Designing a minibinder against a HEPN domain-containing protein from Aquimarina

The target is a HEPN domain-containing protein from Aquimarina, and the sequence used here may be just one domain of it. The binding site is a mostly helical surface where nonpolar side chains lie beside several lysines.

Target sequence: MKILLLIVTFTFSLGDTVRVEDIREAYKTCSESKEKAEQFYELTQKGLQNKGAIYQAYHGAALALKASFSLNPFSKISYFSKAKKMIDESILSEPDNIELRMIRLSIQTNSPKITGYNKNVEEDKDYIFDNIDKVEDEKLKLYIENFIAQSSIFSD

Starting minibinder, 65 residues: SEQEEINKEIAKMRDAAAKGEAPEENISKIYDFVEKNLDKLSKSQMQSLAQIYVVLMKPYEKEQQ

The two are predicted to dock like this:
């Protein structure tokens, strides 16, 4: 028992390695408080050690949340502008990744109008509707379907 | 140069903010400009943009109180 646990922890010891599933779970509640937004920022920052546009996009979402809780104008502009760059570049690198479109849609629909980050809402809505039935990963499909069900922008 | 073009755009934004023109559109332009130039802006240039932002935000700060 103890030897097996040591082997498991050692093989994952690069190992503060963050799984996308952990990020998805944290994303559900990350906006509920400043403390949860900071925890999500730290989690997704560790996630950047992984390759993949999905980790970039979730960290971009964390930066947008960090900007929303910032009182300092310098910090607010810096964090949100970096968030935009990371999310948009992630989609450019993986344009057919439906989860990245869900993330951008989530951020654009919850960001203040004055940020101007609202120009892809219809594009990303259309992409999600056109492609949700093609998602083979049933857990991911359910995750995105729950996002759709909870979002007022998909209501007729 | 690229830095000269950046400074010209900051000066245009400062002038628009001083005139009070379209504050909502000009705030969104700051976000787009910083995104476009993220690795090219000095601390001094970012501070100038933050000052312009503060001027543009004054009407909205009163509404939040």

The site spans target residues from P73 to D88, together with I114, T115 and the loop residue G116, and the binder faces it with helices 2 and 3. All structures and effects on binding described here are computed, not measured. Each trial makes one mutation in the working design, meaning the best design so far, and is compared with it.

1. What does A22→S do in a loop of the binder? Prediction: affinity is essentially unchanged. Serine adds a hydroxyl to alanine's small side chain, but neither residue makes steady contact with the target, so the new group has no evident partner there. The working design keeps A22.

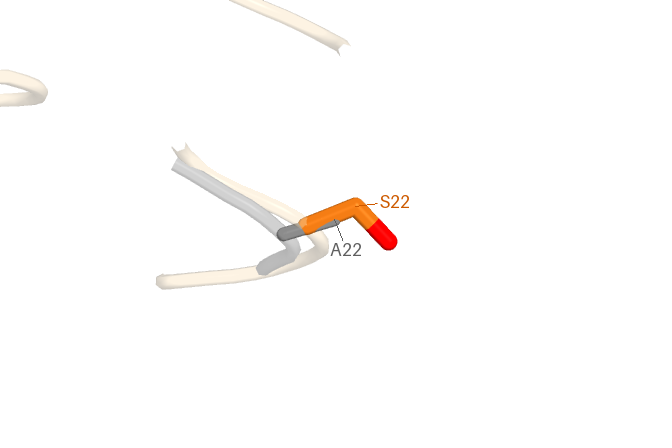
A22→S, with the old side chain gray and the new one orange; target residues, blue in close-ups, are too distant to be drawn here. Here and below, any dashes link polar atoms that lie close in one sampled model; some don't hold up in repeat predictions, and the text doesn't count them.

2. How does S28→P, in helix 2, fare? Prediction: it comes out ahead. S28 forms a backbone-to-backbone hydrogen bond with target I114, whereas proline rests against I114, T115 and G116. Binder E24 meanwhile loses touch with target K113 and I114. The close fit of the compact, rigid ring probably outweighs those losses, and P28 joins the working design.

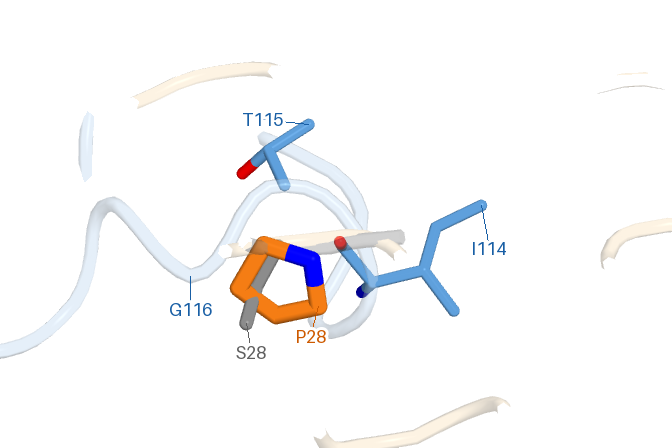
S28→P beside target I114, T115 and G116.

3. What follows from I27→Q, one position earlier? Prediction: affinity falls sharply. Binder I27 lies against target I114, pairing two hydrophobic side chains. The glutamine variant cannot be placed reliably on the target, so its contacts are unknown, but a polar amide is plausibly a poor partner for I114. I27 stays.

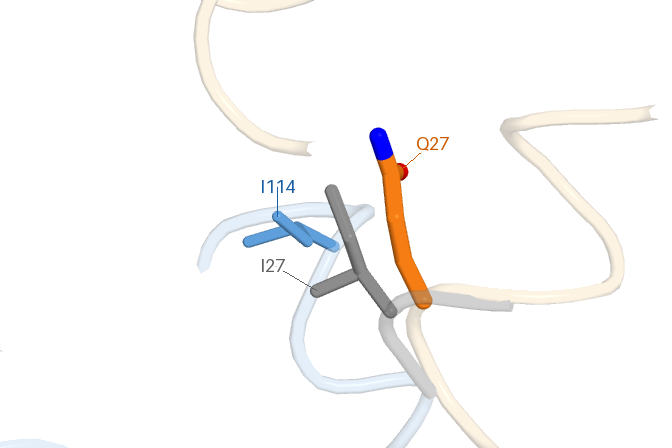
I27→Q beside target I114.

4. What is the effect of D32→A in helix 2? Prediction: the variant comes out behind. D32 forms a salt bridge with target K84, while the short, uncharged alanine makes no lasting contact. Binder P28 also loses its contact with target T115. The missing charge pair is the likely cost, and D32 is retained.

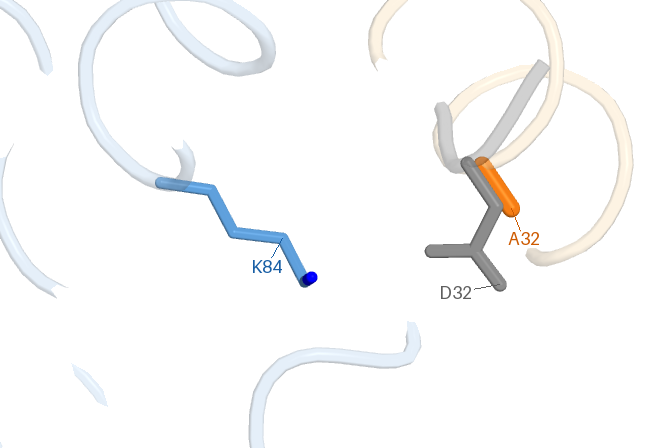
D32→A with target K84.

5. How does P28→R compare with the working design? Prediction: it comes out far behind. Arginine touches target I114, T115 and G116 just as proline does, and binder E24 regains contact with I114, so the contacts do not explain the drop. Proline's shape or its restraint on the backbone may supply something that neither serine nor arginine can. P28 remains.

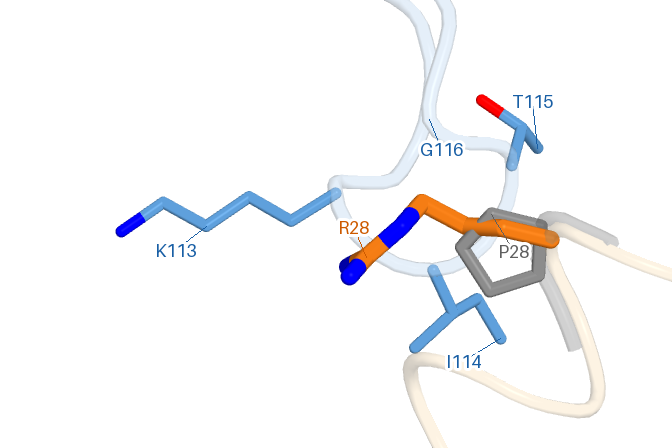
P28→R alongside target K113, I114, T115 and G116.

6. What happens with L38→V, farther along helix 2? Prediction: affinity falls. In the working design, leucine leans on target K82; valine meets K85 instead. Lysines offer long hydrocarbon stems for nonpolar contact, and the shorter valine may cover them less well. Its branching next to the backbone also tends to suit helices less. L38 is kept.

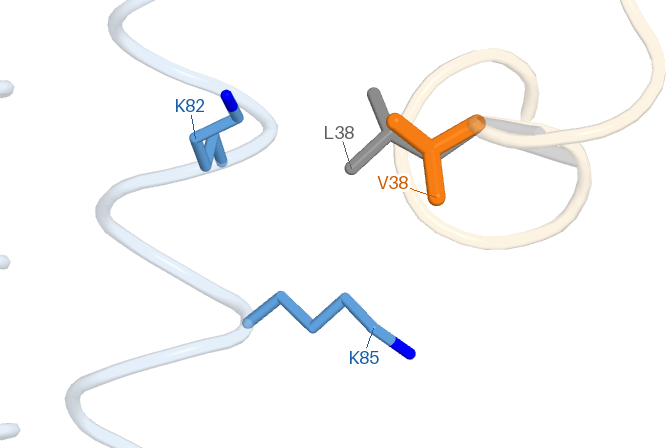
L38→V with target K82 and K85.

7. In helix 3, what does Y53→M do? Prediction: the mutation lowers affinity. Tyrosine lies against both P73 and I77 of the target, while methionine keeps only I77. Binder M46 gains a contact with target S78, but that apparently does not make up for the broad ring. The working design keeps Y53.

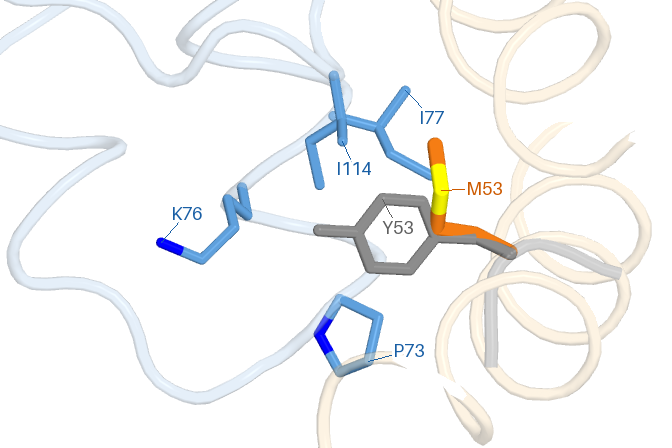
Y53→M among target P73, K76, I77 and I114.

8. What about Y53→L at the same position? Prediction: affinity falls steeply. The variant has no dependable modelled placement, so what becomes of the contacts with target P73 and I77 is unknown. Since leucine is strongly nonpolar, the result suggests that hydrophobicity alone is not enough here. The mutation is set aside.

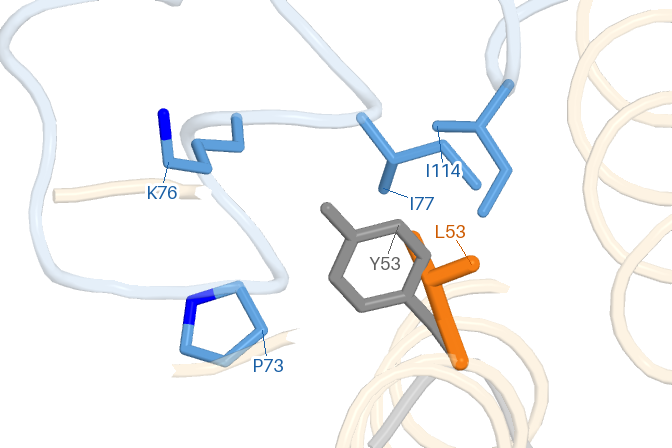
Y53→L among target P73, K76, I77 and I114.

9. How does the design respond to Y31→F in helix 2? Prediction: it comes out about level. Like tyrosine, phenylalanine sits against target I77, F80 and T115. The hydrogen bond to target S81 survives too, as it comes from the binder's backbone. The tyrosine hydroxyl therefore seems dispensable, but with nothing gained, Y31 stays.

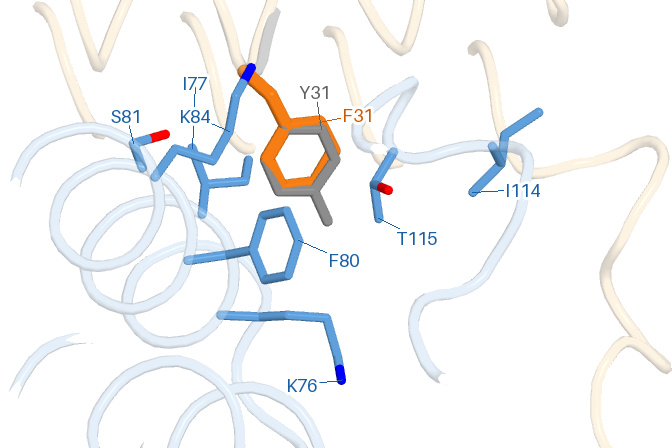
Y31→F with target residues including I77, F80, S81 and T115.

10. What does the charge reversal K43→E do in helix 3? Prediction: affinity holds roughly steady. Lysine only grazes target F74, and glutamate makes fuller contact with it. Neither forms a salt bridge with the target, which may be why the sign of the charge matters so little. K43 is retained.

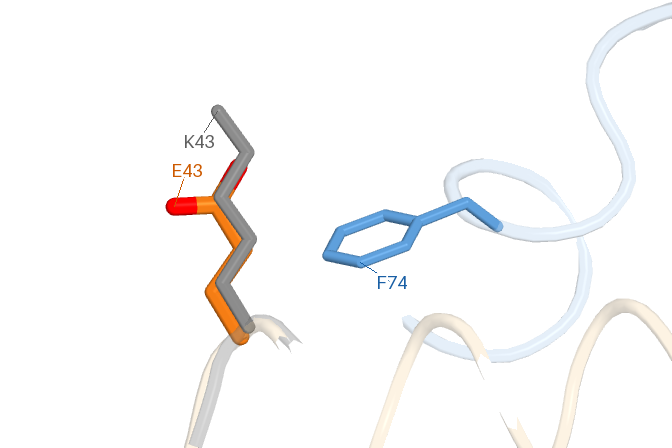
K43→E beside target F74.

11. How does Y53→K fare in helix 3? Prediction: the variant comes out far behind. Lysine reaches target I77 but gives up P73. Elsewhere, binder I30 loses its contact with I77, while binder M46 gains one with target S78. A flexible, charged chain is probably a poor substitute for a ring on this nonpolar patch, and Y53 remains.

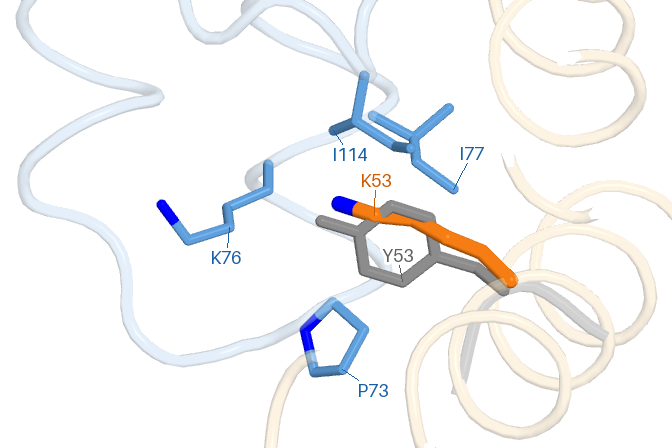
Y53→K among target P73, K76, I77 and I114.

12. What comes of E35→R in helix 2? Prediction: affinity falls by a large margin. E35 lies along target K84 and K85 and forms a salt bridge with K84, although it is also near the like-charged target D88. Arginine might in principle pair with D88, but the variant yields no trustworthy bound arrangement. Losing the salt bridge and bringing positive charge to the lysines are the likely problems. E35 is kept.

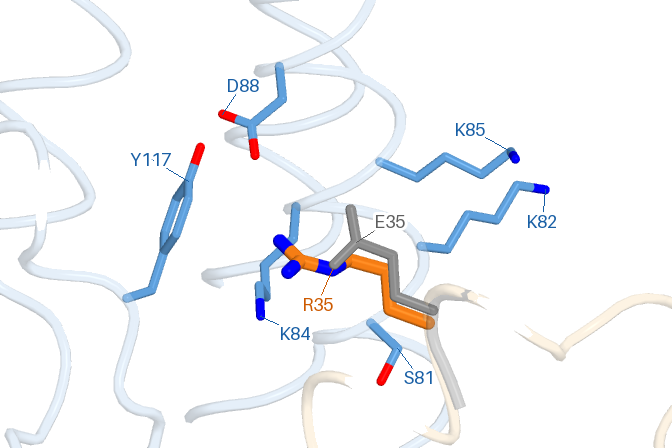
E35→R laid onto the earlier design's pose, with target residues including K84, K85 and D88.

13. What happens with L38→M in helix 2? Prediction: affinity rises. Where leucine meets only target K82, methionine extends across S81, K82 and K85, and binder M46 picks up target S78. A longer, unbranched chain seems better able to follow the lysine stems, a reading that also fits the shorter valine's result. M38 enters the working design.

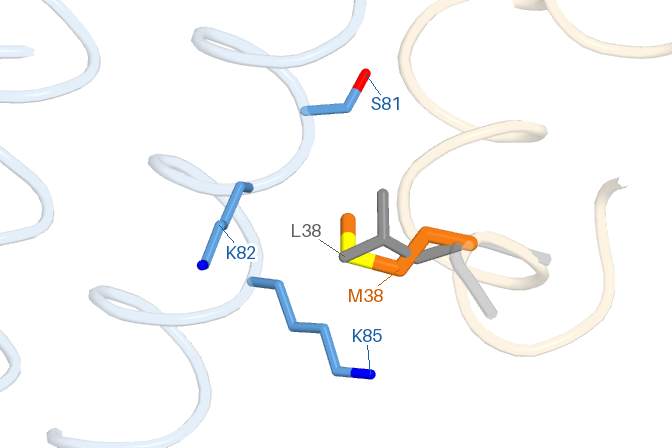
L38→M with target S81, K82 and K85.

14. What is the effect of Q47→S in helix 3? Prediction: affinity is about the same. Glutamine rests on target F74, which the smaller serine hardly reaches. Binder K43 also loses contact with F74, and binder M46 with target S78. These contacts appear to contribute little, and the working design stays as it is.

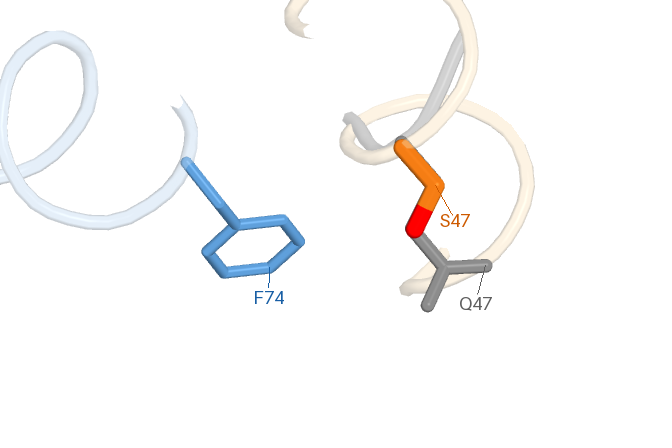
Q47→S beside target F74.

15. What does A22→S do now that the binder carries P28 and M38? Prediction: it comes out ahead. As before, neither residue at this loop position holds a contact with the target. Elsewhere, target I114 gains binder E24 as a neighbor and loses binder M57. An indirect shift is possible, but the contacts do not explain why the result differs from trial 1. S22 is carried forward.

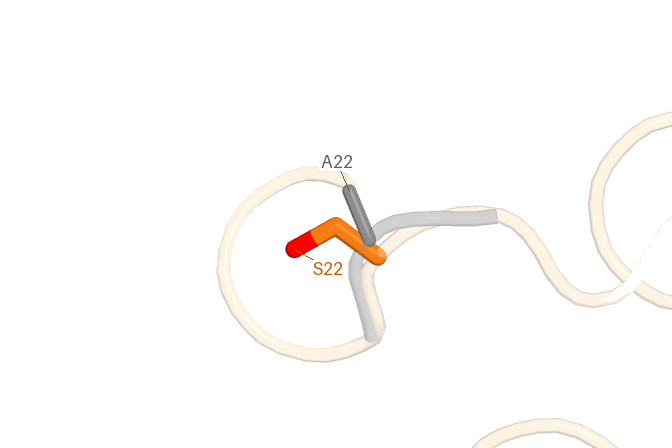
A22→S, with no target residue near enough to be drawn.

16. How does Y60→F, in helix 3, compare? Prediction: affinity falls. Both rings touch target I114, but binder E24 loses its contact with that residue. The hydroxyl may help organize this part of the binder, although no hydrogen bond from it to the target is seen. Y60 stays.

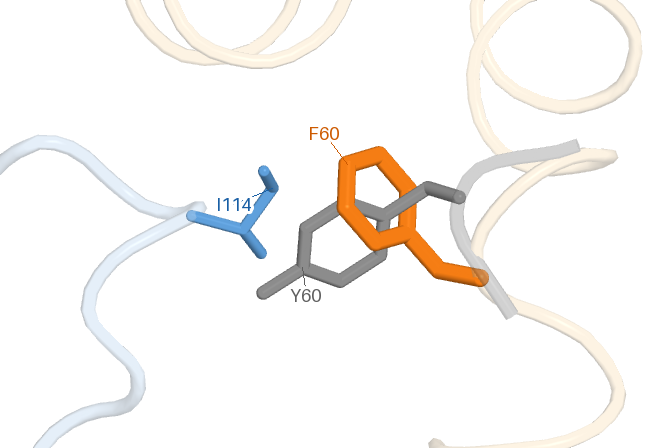
Y60→F beside target I114.

17. What does Q47→S do with binder S22 in place? Prediction: the two designs come out about even. Serine again only brushes target F74, where glutamine makes fuller contact, and binder K43 again loses F74. This supports the idea that position 47 tolerates a smaller side chain. Q47 is retained.

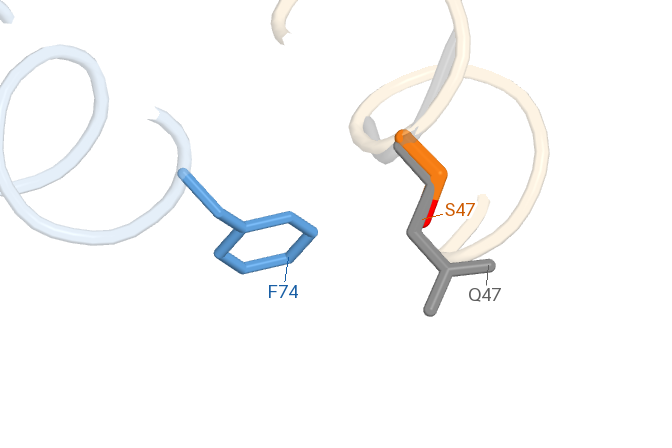
Q47→S with target F74.

18. What follows from Y31→W in helix 2? Prediction: affinity falls sharply. Tryptophan keeps the contacts with target I77, F80 and T115 and the backbone hydrogen bond to S81, and adds a hydrogen bond to the backbone of T115. Binder Y53 gains target K76 and binder M57 gains target I114, but binder P28 loses I114. The added contacts give no warning of the result; perhaps the bulkier ring disturbs a fit that tyrosine and phenylalanine both allow. Y31 remains.

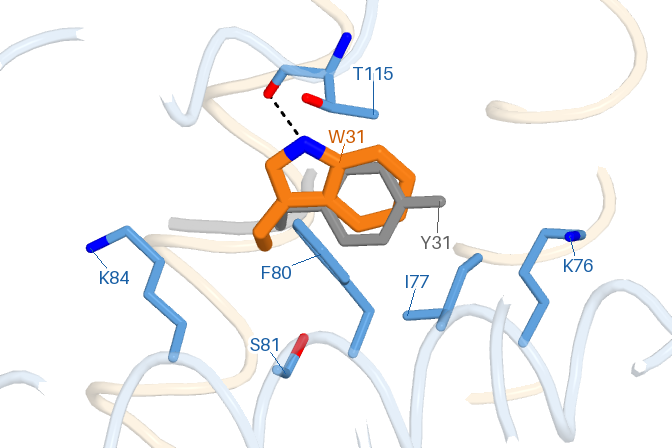
Y31→W with target K76, I77, F80, S81, K84 and T115.

19. How does the design respond to Y53→I in helix 3? Prediction: it comes out far behind. Isoleucine touches target I77 but not P73, and binder I30 loses I77, as it does in the lysine variant. Taken with the other replacements, this suggests that the patch needs the reach and flat face of a ring, which flexible methionine imitates least badly. Y53 is kept.

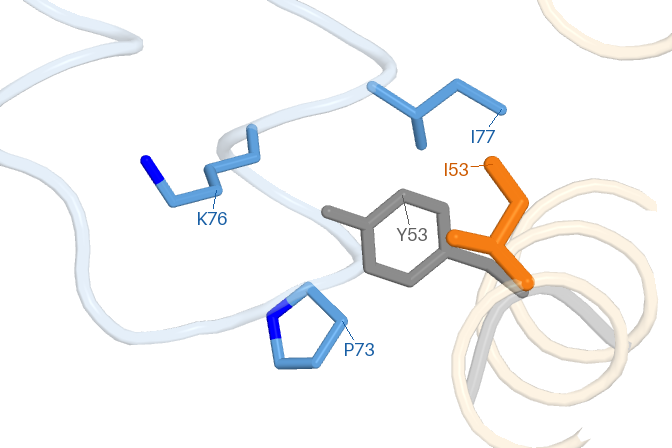
Y53→I with target P73, K76 and I77.

The best design overall is the one from trial 15, carrying A22→S + S28→P + L38→M. It comes out far ahead of the starting design in the prediction, and its interface is modelled with confidence.

Final sequence: SEQEEINKEIAKMRDAAAKGESPEENIPKIYDFVEKNMDKLSKSQMQSLAQIYVVLMKPYEKEQQ

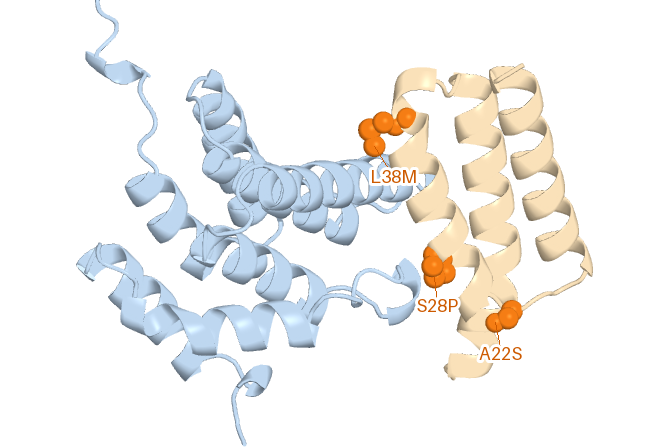
The whole final complex, with the target pale blue, the binder pale orange and the side chains that differ from the start shown as orange spheres.

The predictions favor a binder that covers the target's nonpolar residues with closely fitting side chains. Around target I114, that means a hydrophobic residue at binder position 27, proline at 28 and tyrosine rather than phenylalanine at 60. Target I77 and F80 suit a single aromatic ring at position 31, with or without a hydroxyl, while tyrosine at 53 spans target P73 and I77 and beats every replacement tried. Binder I30, V34, M46, A50 and V54 complete this face, though no trial tests them.

Along the target's lysines, the predictions favor acidic residues at binder positions 32 and 35 to pair with K84, and a long, flexible methionine at 38 to lie across S81, K82 and K85. Binder positions 43 and 47, beside target F74, tolerate the changes tried, and serine at 22 helps only in the later design. The changes to avoid are glutamine at 27, arginine at 28 or 35, tryptophan at 31, loss of the acid at 32, a short branched residue at 38, and loss of the ring at 53.